Interviewer: The target is the T9SS type A sorting domain-containing protein from Bacteroides cellulosilyticus, with this sequence: MYRSIDINKEGNIKIKYELKQNNDISLLLYDLEGRQLFAKSAVSQLSGHYHETIQIEKQSRGKYLLIIIVGDKKYVEKIVKF

The starting antibody Fv, with heavy (H:) and light (L:) chains each numbered sequentially, is: VH: EVQLLESGGGLVQPGGSLRLSCAASGFTGDILDSTWVRQAPGKGLEWVSSINRNGSSTYYADSVKGRFTISRDNSKNTLYLQMNSLRAEDTAVYYCAKEYVSGPGLVLKTLWGRGTLVTVSS VL: DIQMTQSPSSLSASVGDRVTITCRASQSVGNVLNWYQQKPGKAPKLLIYAASNLQSGVPSRFSGSGSGTDFTLTISSLQPEDFATYYCQQDFSKPWTFGQGTKLEIK

The two are predicted to dock like this:
Amino acid sequence: MYRSIDINKEGNIKIKYELKQNNDISLLLYDLEGRQLFAKSAVSQLSGHYHETIQIEKQSRGKYLLIIIVGDKKYVEKIVKF
Amino acid sequence: EVQLLESGGGLVQPGGSLRLSCAASGFTGDILDSTWVRQAPGKGLEWVSSINRNGSSTYYADSVKGRFTISRDNSKNTLYLQMNSLRAEDTAVYYCAKEYVSGPGLVLKTLWGRGTLVTVSS
Amino acid sequence: DIQMTQSPSSLSASVGDRVTITCRASQSVGNVLNWYQQKPGKAPKLLIYAASNLQSGVPSRFSGSGSGTDFTLTISSLQPEDFATYYCQQDFSKPWTFGQGTKLEIK
């Protein structure tokens, strides 16, 4: 799956992704203590290109875990906030 | 310390039923997928069934579809496998496994239980 | 389903040897690949997660590498307690699939 993950100057995570077919999607973000900071899910999201912003500007500098679930597949990304 | 403990295994006749339970203790992280894996004597590991984090999706190996039902009770931190119409081929040690986010290390980890033996024999 | 093929199926080696076990996926699993050690009568023990990350408490002689379809588990200096069966497992998609296992015997 095509995906692009960046953190902007404000310290917010920008996620771009493409669904080539309708699918379930979940975006989950966790901190170093294992606490879920963000969760967004959609059932049978239409094919297309999507942009999502997760606001973490008030969160500490450091590492975060982003999990993207697309149907029966999962993508695991580490994010560093400077 | 986080632990998973399976129970409900035993000896059962073909065509019978068993309900396996997997209790989690000491668990504080967010749980994603919960899974049953089995291992027949002398054989490799075989995935049996999974349930996703919110319970909305369940998945089954072809060999158990229609006979086994995975479920969970989040209030009791317990995963279940209802096994009906058991066959000799279902004889195995059944493990539960749970994916969780580990804060330290910031990783998705899998914790395994100790296993419970199911024997299907006349 | 993503098929996982391990090589070799079995291996004999001496204490102190460098041992390499490979795992091939039938389609890309990115880096979402685990390695397990299993001794008779015991549950699988996680050694390596996300292809190359060493699980806490696992000796540093264990390492993993690879991404996509080709993965390697390496034991840099074999110890007597390392005789076991080793499994790779993809956690990228359902169903989970395991390699058939590699039985490591120590001479």

Designer: Every structure and binding effect here is a computer prediction, not a measurement.

Interviewer: What happens with H:Leu106Met and L:Lys94Arg?

Designer: Predicted binding is improved, and this variant becomes the baseline. In CDR-H3, H:Met106 lies against the same target residues as the leucine: Leu32, Lys63, Tyr64 and Leu65. In CDR-L3, L:Arg94 keeps the lysine's backbone hydrogen bond with target Asp72, adding a salt bridge to that residue and a hydrogen bond to the Gly71 backbone. Arginine's broad, charged tip suits this acidic loop and may explain the gain, although H:Asp33 loses its salt bridge to target Lys74.

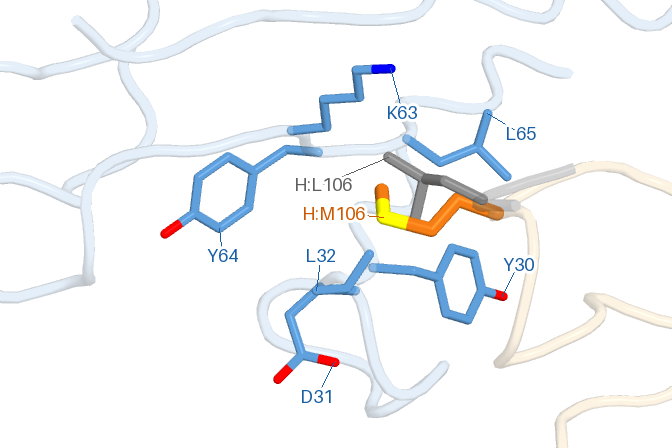
H:Leu106Met beside target Leu32, Lys63, Tyr64 and Leu65, with the old side chain gray, the new one orange and target residues blue. Dashes in these pictures mark polar contacts in a single prediction; the text goes by what most predictions agree on, which may be fewer bonds.

Interviewer: What about H:Gly103Arg, L:Phe92Tyr and L:Ser93His?

Designer: That is a much poorer predicted binder. H:Arg103 rests against target Glu33, which the glycine only grazed, but forms no salt bridge. L:Tyr92 keeps the phenylalanine's contacts, while L:His93 trades serine's hydrogen bond to target Lys73 for packing against Asp72 and Lys73. L:Arg94 also ends up near the like-charged target Lys74. These shifts don't clearly account for so large a drop.

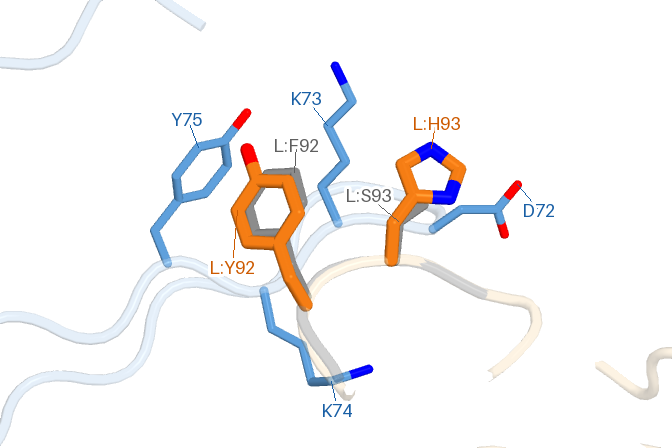
L:Phe92Tyr and L:Ser93His with target Asp72, Lys73, Lys74 and Tyr75.

Interviewer: And H:Gly103Tyr with L:Arg94Tyr?

Designer: The pair is predicted to destabilize the complex severely. No reliable binding arrangement emerges, so there are no new contacts to read. Tyrosine cannot reproduce arginine's salt bridge to target Asp72, and a ring at H:103 needs far more room than glycine. Either could matter.

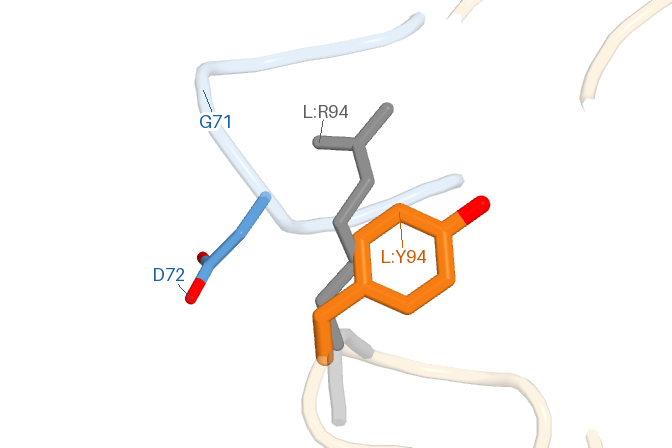
L:Arg94Tyr with target Gly71 and Asp72.

Interviewer: How do H:Gly103Ala, H:Gly105Gln and L:Val32Asp fare?

Designer: Together they are predicted to boost binding, and they join the baseline. H:Ala103 settles against target Leu32 and Glu33, where glycine hardly reached. H:Gln105 and L:Asp32, in CDR-L1, remain on the fringe, near target Lys78 and Lys74 respectively. Elsewhere, H:Leu32 and H:Leu108 pick up target Ile67, and H:Leu108 also meets Val76, while L:Asp91 loses its bonds to Lys74. Better hydrophobic packing may be responsible, or a stiffer loop once the glycines are replaced, but no single mutation can take the credit.

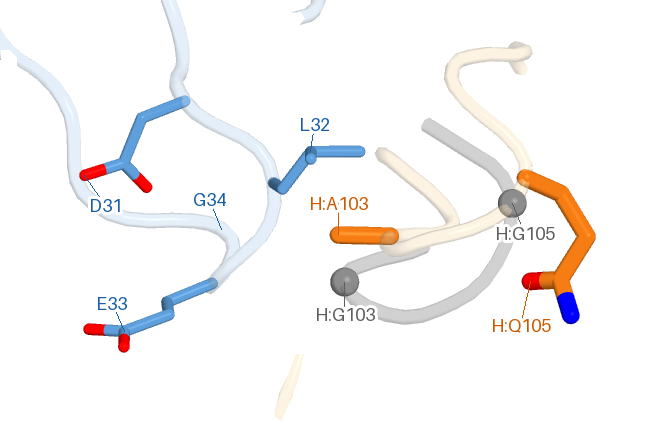
H:Gly103Ala and H:Gly105Gln with target Asp31, Leu32, Glu33 and Gly34.

Interviewer: What comes of H:Met106Phe, L:Ser93Ile and L:Arg94Val?

Designer: Predicted binding is sharply reduced, and the antibody sits differently on the target. H:Phe106 leaves the methionine's patch for target Tyr30, Ile67 and Lys74. L:Ile93 gives up the hydrogen bond to target Lys73 and touches Phe82, while L:Val94 finds no stable partner. Changing the anchoring residues of both loops at once probably leaves too little to hold the original orientation.

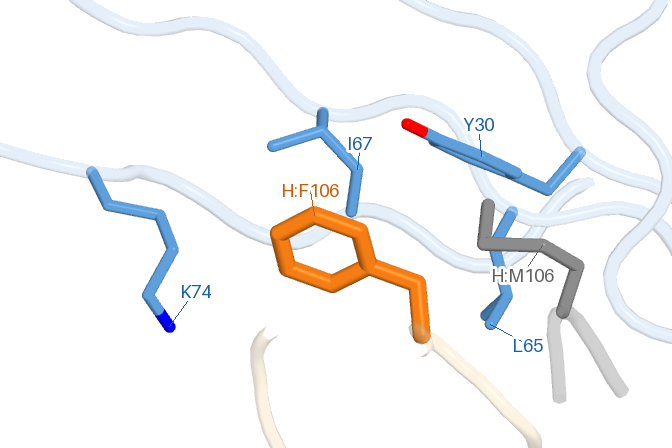
H:Met106Phe with target Tyr30, Leu65, Ile67 and Lys74, the old binder laid onto the new pose.

Interviewer: Take H:Asp33Tyr, H:Arg53Ile and H:Pro104Val.

Designer: These are predicted to be very harmful. In the baseline, H:Asp33 of CDR-H1 is again paired with target Lys74; tyrosine loses that salt bridge and merely brushes Ile69 and Gly71. H:Glu99 loses its bridge to Lys74 too, although L:Asp32 and L:Asp91 form their own. In CDR-H2, the shorter H:Ile53 scarcely reaches target Leu28, which arginine lay against. H:104 stays marginal. I infer that light-chain charges may not make up for the heavy chain's lost hold.

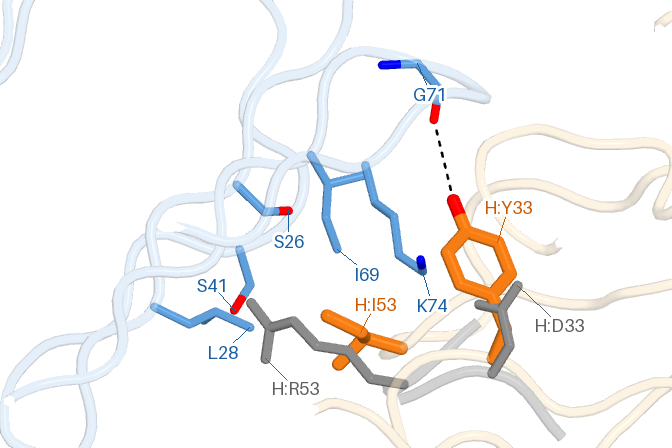
H:Arg53Ile and H:Asp33Tyr with target Leu28, Ile69, Gly71 and Lys74.

Interviewer: What does H:Met106Leu do alone?

Designer: Predicted binding is essentially unchanged, so the baseline keeps methionine. Leucine covers target Leu32, Lys63, Tyr64 and Leu65, missing only Asp31, which the methionine now also reaches. Either flexible hydrophobic side chain seems to serve. That suggests the first variant's gain came mostly from L:Lys94Arg.

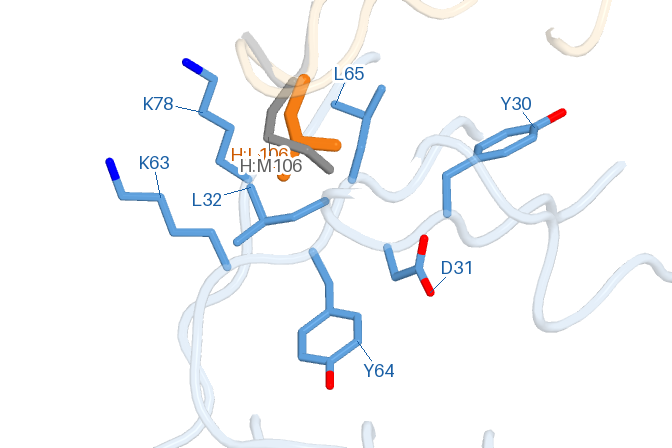
H:Met106Leu with target Asp31, Leu32, Lys63, Tyr64 and Leu65.

Interviewer: And L:Arg94Ile alone?

Designer: It is predicted to diminish binding. The backbone hydrogen bond with target Asp72 survives, but the salt bridge, the side-chain packing and the bond to Gly71 disappear. Neighbouring L:Ser93 also loses its hydrogen bond to target Lys73. Removing arginine relieves a like-charge encounter with target Lys74, but apparently that does not repay the lost polar contacts.

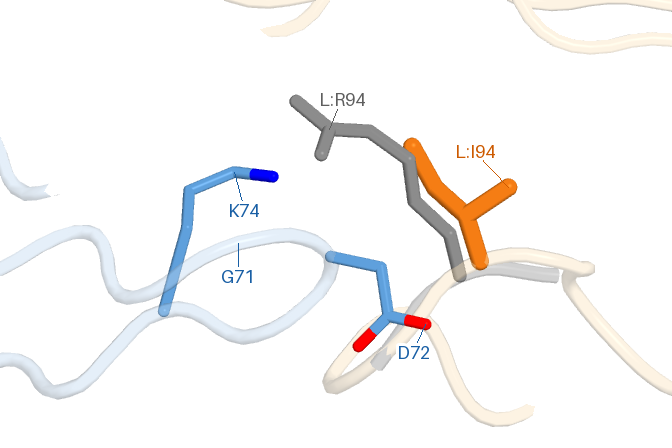
L:Arg94Ile with target Gly71, Asp72 and Lys74.

Interviewer: How about H:Val101Ile, H:Ala103Ile and H:Leu108Gly, all in CDR-H3?

Designer: The result is a far poorer predicted binder. H:Ile101 shifts from target Tyr30 to Leu65 and Ile67, and H:Ile103 keeps Leu32 while exchanging Glu33 for Gly34. H:Gly108 has no side chain to cover target Ile67 and Val76 as leucine did. That lost packing and a floppier loop are plausible causes, though the isoleucines may contribute.

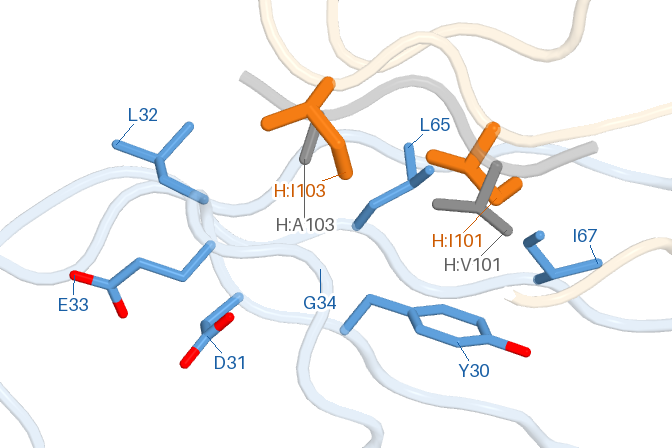
H:Ala103Ile and H:Val101Ile with target Tyr30, Leu32, Glu33, Gly34, Leu65 and Ile67.

Interviewer: What is the effect of H:Asp30Glu, H:Leu32Phe and H:Tyr59Trp?

Designer: Predicted binding is reduced. H:Glu30 still touches target Tyr30 but lacks aspartate's hydrogen bond to it. H:Phe32 spreads over target Leu28, Ile67 and Ile69, leaving Lys74, and H:Leu108 slips off Val76. H:Trp59, like the tyrosine, only skims target Asp72. The extra hydrophobic coverage seemingly fails to offset what these larger side chains disturb.

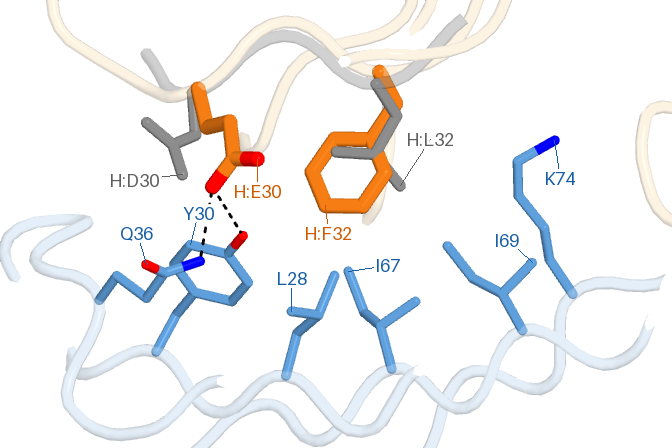
H:Leu32Phe and H:Asp30Glu with target Leu28, Tyr30, Ile67, Ile69 and Lys74.

Interviewer: Consider H:Glu99Phe, L:Phe92Tyr and L:Arg94Thr.

Designer: This combination is predicted to destabilize the complex greatly, leaving no trustworthy placement of the antibody. In the baseline, H:Glu99 pairs with target Lys74 and L:Arg94 with target Asp72. Neutral replacements can make neither salt bridge, which is a likely explanation. The part played by L:Tyr92 cannot be separated out.

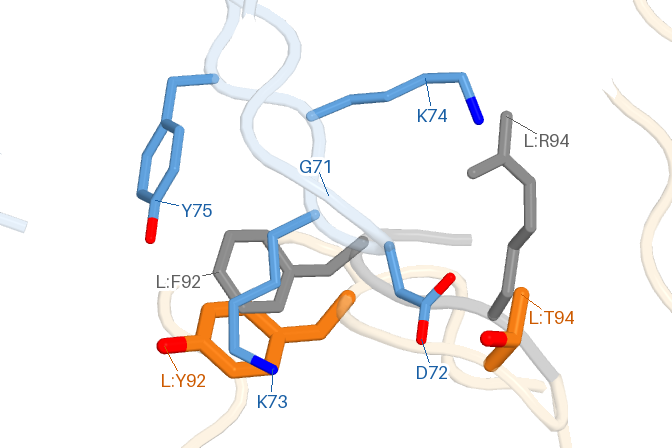
L:Phe92Tyr and L:Arg94Thr with target Gly71, Asp72, Lys73, Lys74 and Tyr75, the variant laid onto the earlier design's pose.

Interviewer: What about L:Arg94Leu by itself?

Designer: Leucine is predicted to be very harmful. Like isoleucine, it retains only the backbone hydrogen bond with target Asp72, and L:Ser93 again loses its bond to Lys73. This reinforces the inference that the loop needs a charged hydrogen-bond donor here. The contacts don't show why leucine fares worse than isoleucine.

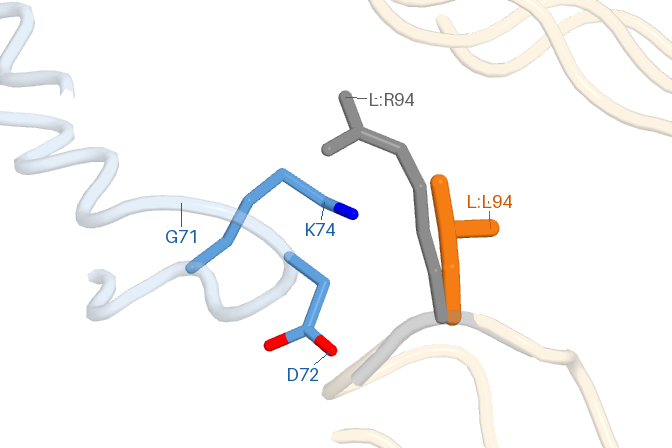
L:Arg94Leu with target Gly71, Asp72 and Lys74.

Interviewer: And H:Ala103Glu with L:Phe92Gln?

Designer: They are predicted to diminish binding. L:Gln92 keeps the backbone hydrogen bond with target Lys74 but loses the ring's packing along Lys73, Lys74 and Tyr75. H:Glu103 holds target Leu32 but leaves Glu33, perhaps through charge repulsion. CDR-H1 also rearranges, with H:Ile31 replacing H:Asp30 at target Tyr30. Either mutation could be costly.

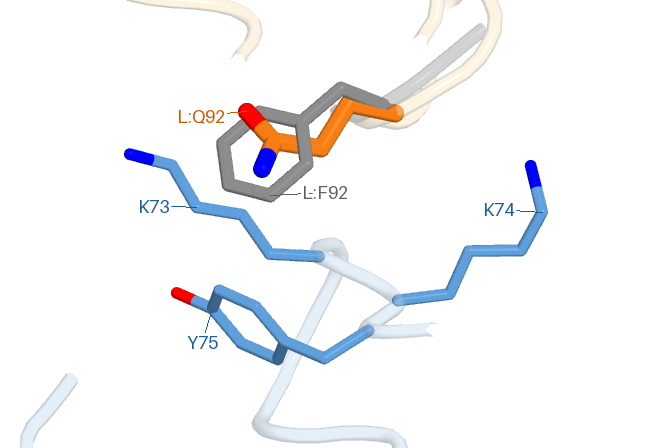
L:Phe92Gln with target Lys73, Lys74 and Tyr75.

Interviewer: What does H:Leu108Lys do?

Designer: It is predicted to stabilize the complex, and it enters the baseline. Leucine touched target Ile67 and Val76; lysine lies against Lys74 and Val76. Its long hydrocarbon stem can supply packing while the charged end may stay in water. The contacts don't really explain the gain, though: no new salt bridge appears, and H:Leu32, H:Ala103 and L:Ser93 all give up interactions.

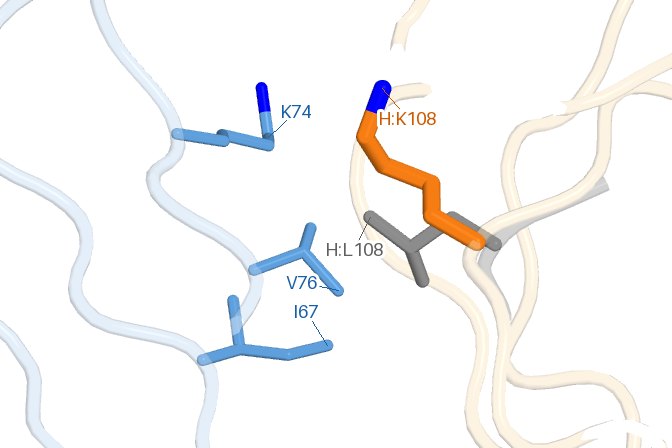
H:Leu108Lys with target Ile67, Lys74 and Val76.

Interviewer: How do H:Met106Pro and H:Lys108Leu compare?

Designer: They make a poorer predicted binder. H:Pro106 keeps target Lys63 and Leu65 and adds Lys78, but lets go of Asp31, Leu32 and Tyr64. H:Leu108 touches target Lys74 without Val76, and H:Asp30 loses its hydrogen bonds to Tyr30 and Gln36. Proline's short, rigid ring probably covers the patch less well, but undoing the helpful lysine could also explain the decline.

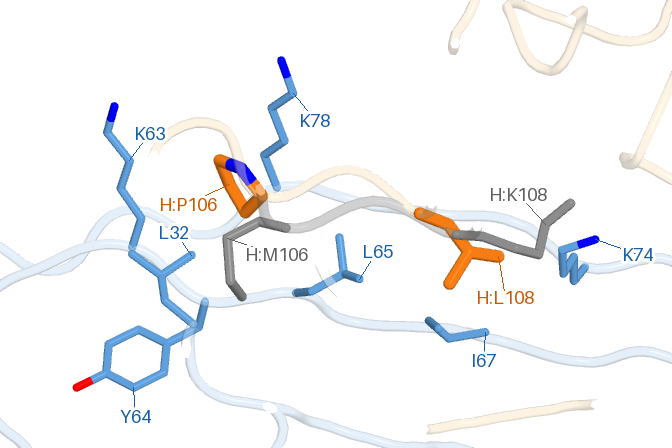
H:Met106Pro and H:Lys108Leu with target Leu32, Lys63, Tyr64, Leu65, Lys74 and Lys78.

Interviewer: Which design comes out best overall?

Designer: The one carrying H:Gly103Ala, H:Gly105Gln, H:Leu106Met, H:Leu108Lys, L:Val32Asp and L:Lys94Arg. It is a far better predicted binder than the start, with a confidently modelled interface. Its sequence is: VH: EVQLLESGGGLVQPGGSLRLSCAASGFTGDILDSTWVRQAPGKGLEWVSSINRNGSSTYYADSVKGRFTISRDNSKNTLYLQMNSLRAEDTAVYYCAKEYVSAPQMVKKTLWGRGTLVTVSS VL: DIQMTQSPSSLSASVGDRVTITCRASQSVGNDLNWYQQKPGKAPKLLIYAASNLQSGVPSRFSGSGSGTDFTLTISSLQPEDFATYYCQQDFSRPWTFGQGTKLEIK

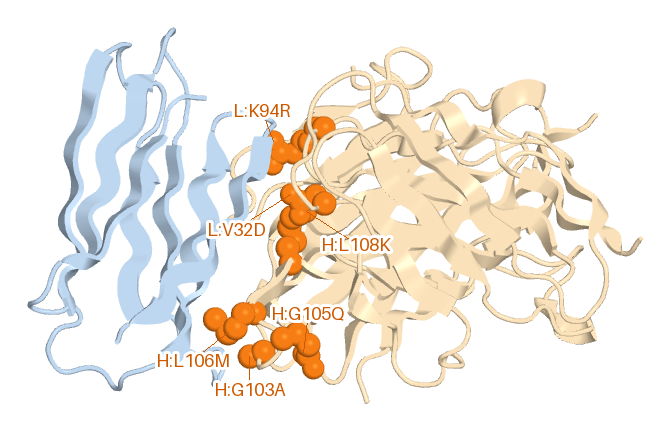
The whole final complex, with the target pale blue, the binder pale orange and side chains that differ from the start as orange spheres.

Interviewer: So what does this target want from a binder?

Designer: The predictions favor a polar grip on the target's Gly71–Asp72 loop and the strand after it. The clearest preference is arginine at L:94, pairing with Asp72; aliphatic replacements are harmful even alone. Target Lys74 is met by the acidic H:Asp33 and H:Glu99, and by L:Phe92, which bonds to its backbone and lays a ring along Lys73 to Tyr75.

On the heavy chain, they favor methionine or leucine at H:106, over target Leu32 and Lys63 to Leu65, and lysine over leucine at H:108, beside Val76. The best design also keeps a small residue at H:103, H:Asp30 bonding to target Tyr30 and Gln36, and H:Arg53 against target Leu28.

They disfavor aromatics in place of the acids around Lys74, bulky residues at H:103, phenylalanine or proline at H:106, and glycine at H:108. Those warnings are less certain, because each comes from variants with several mutations.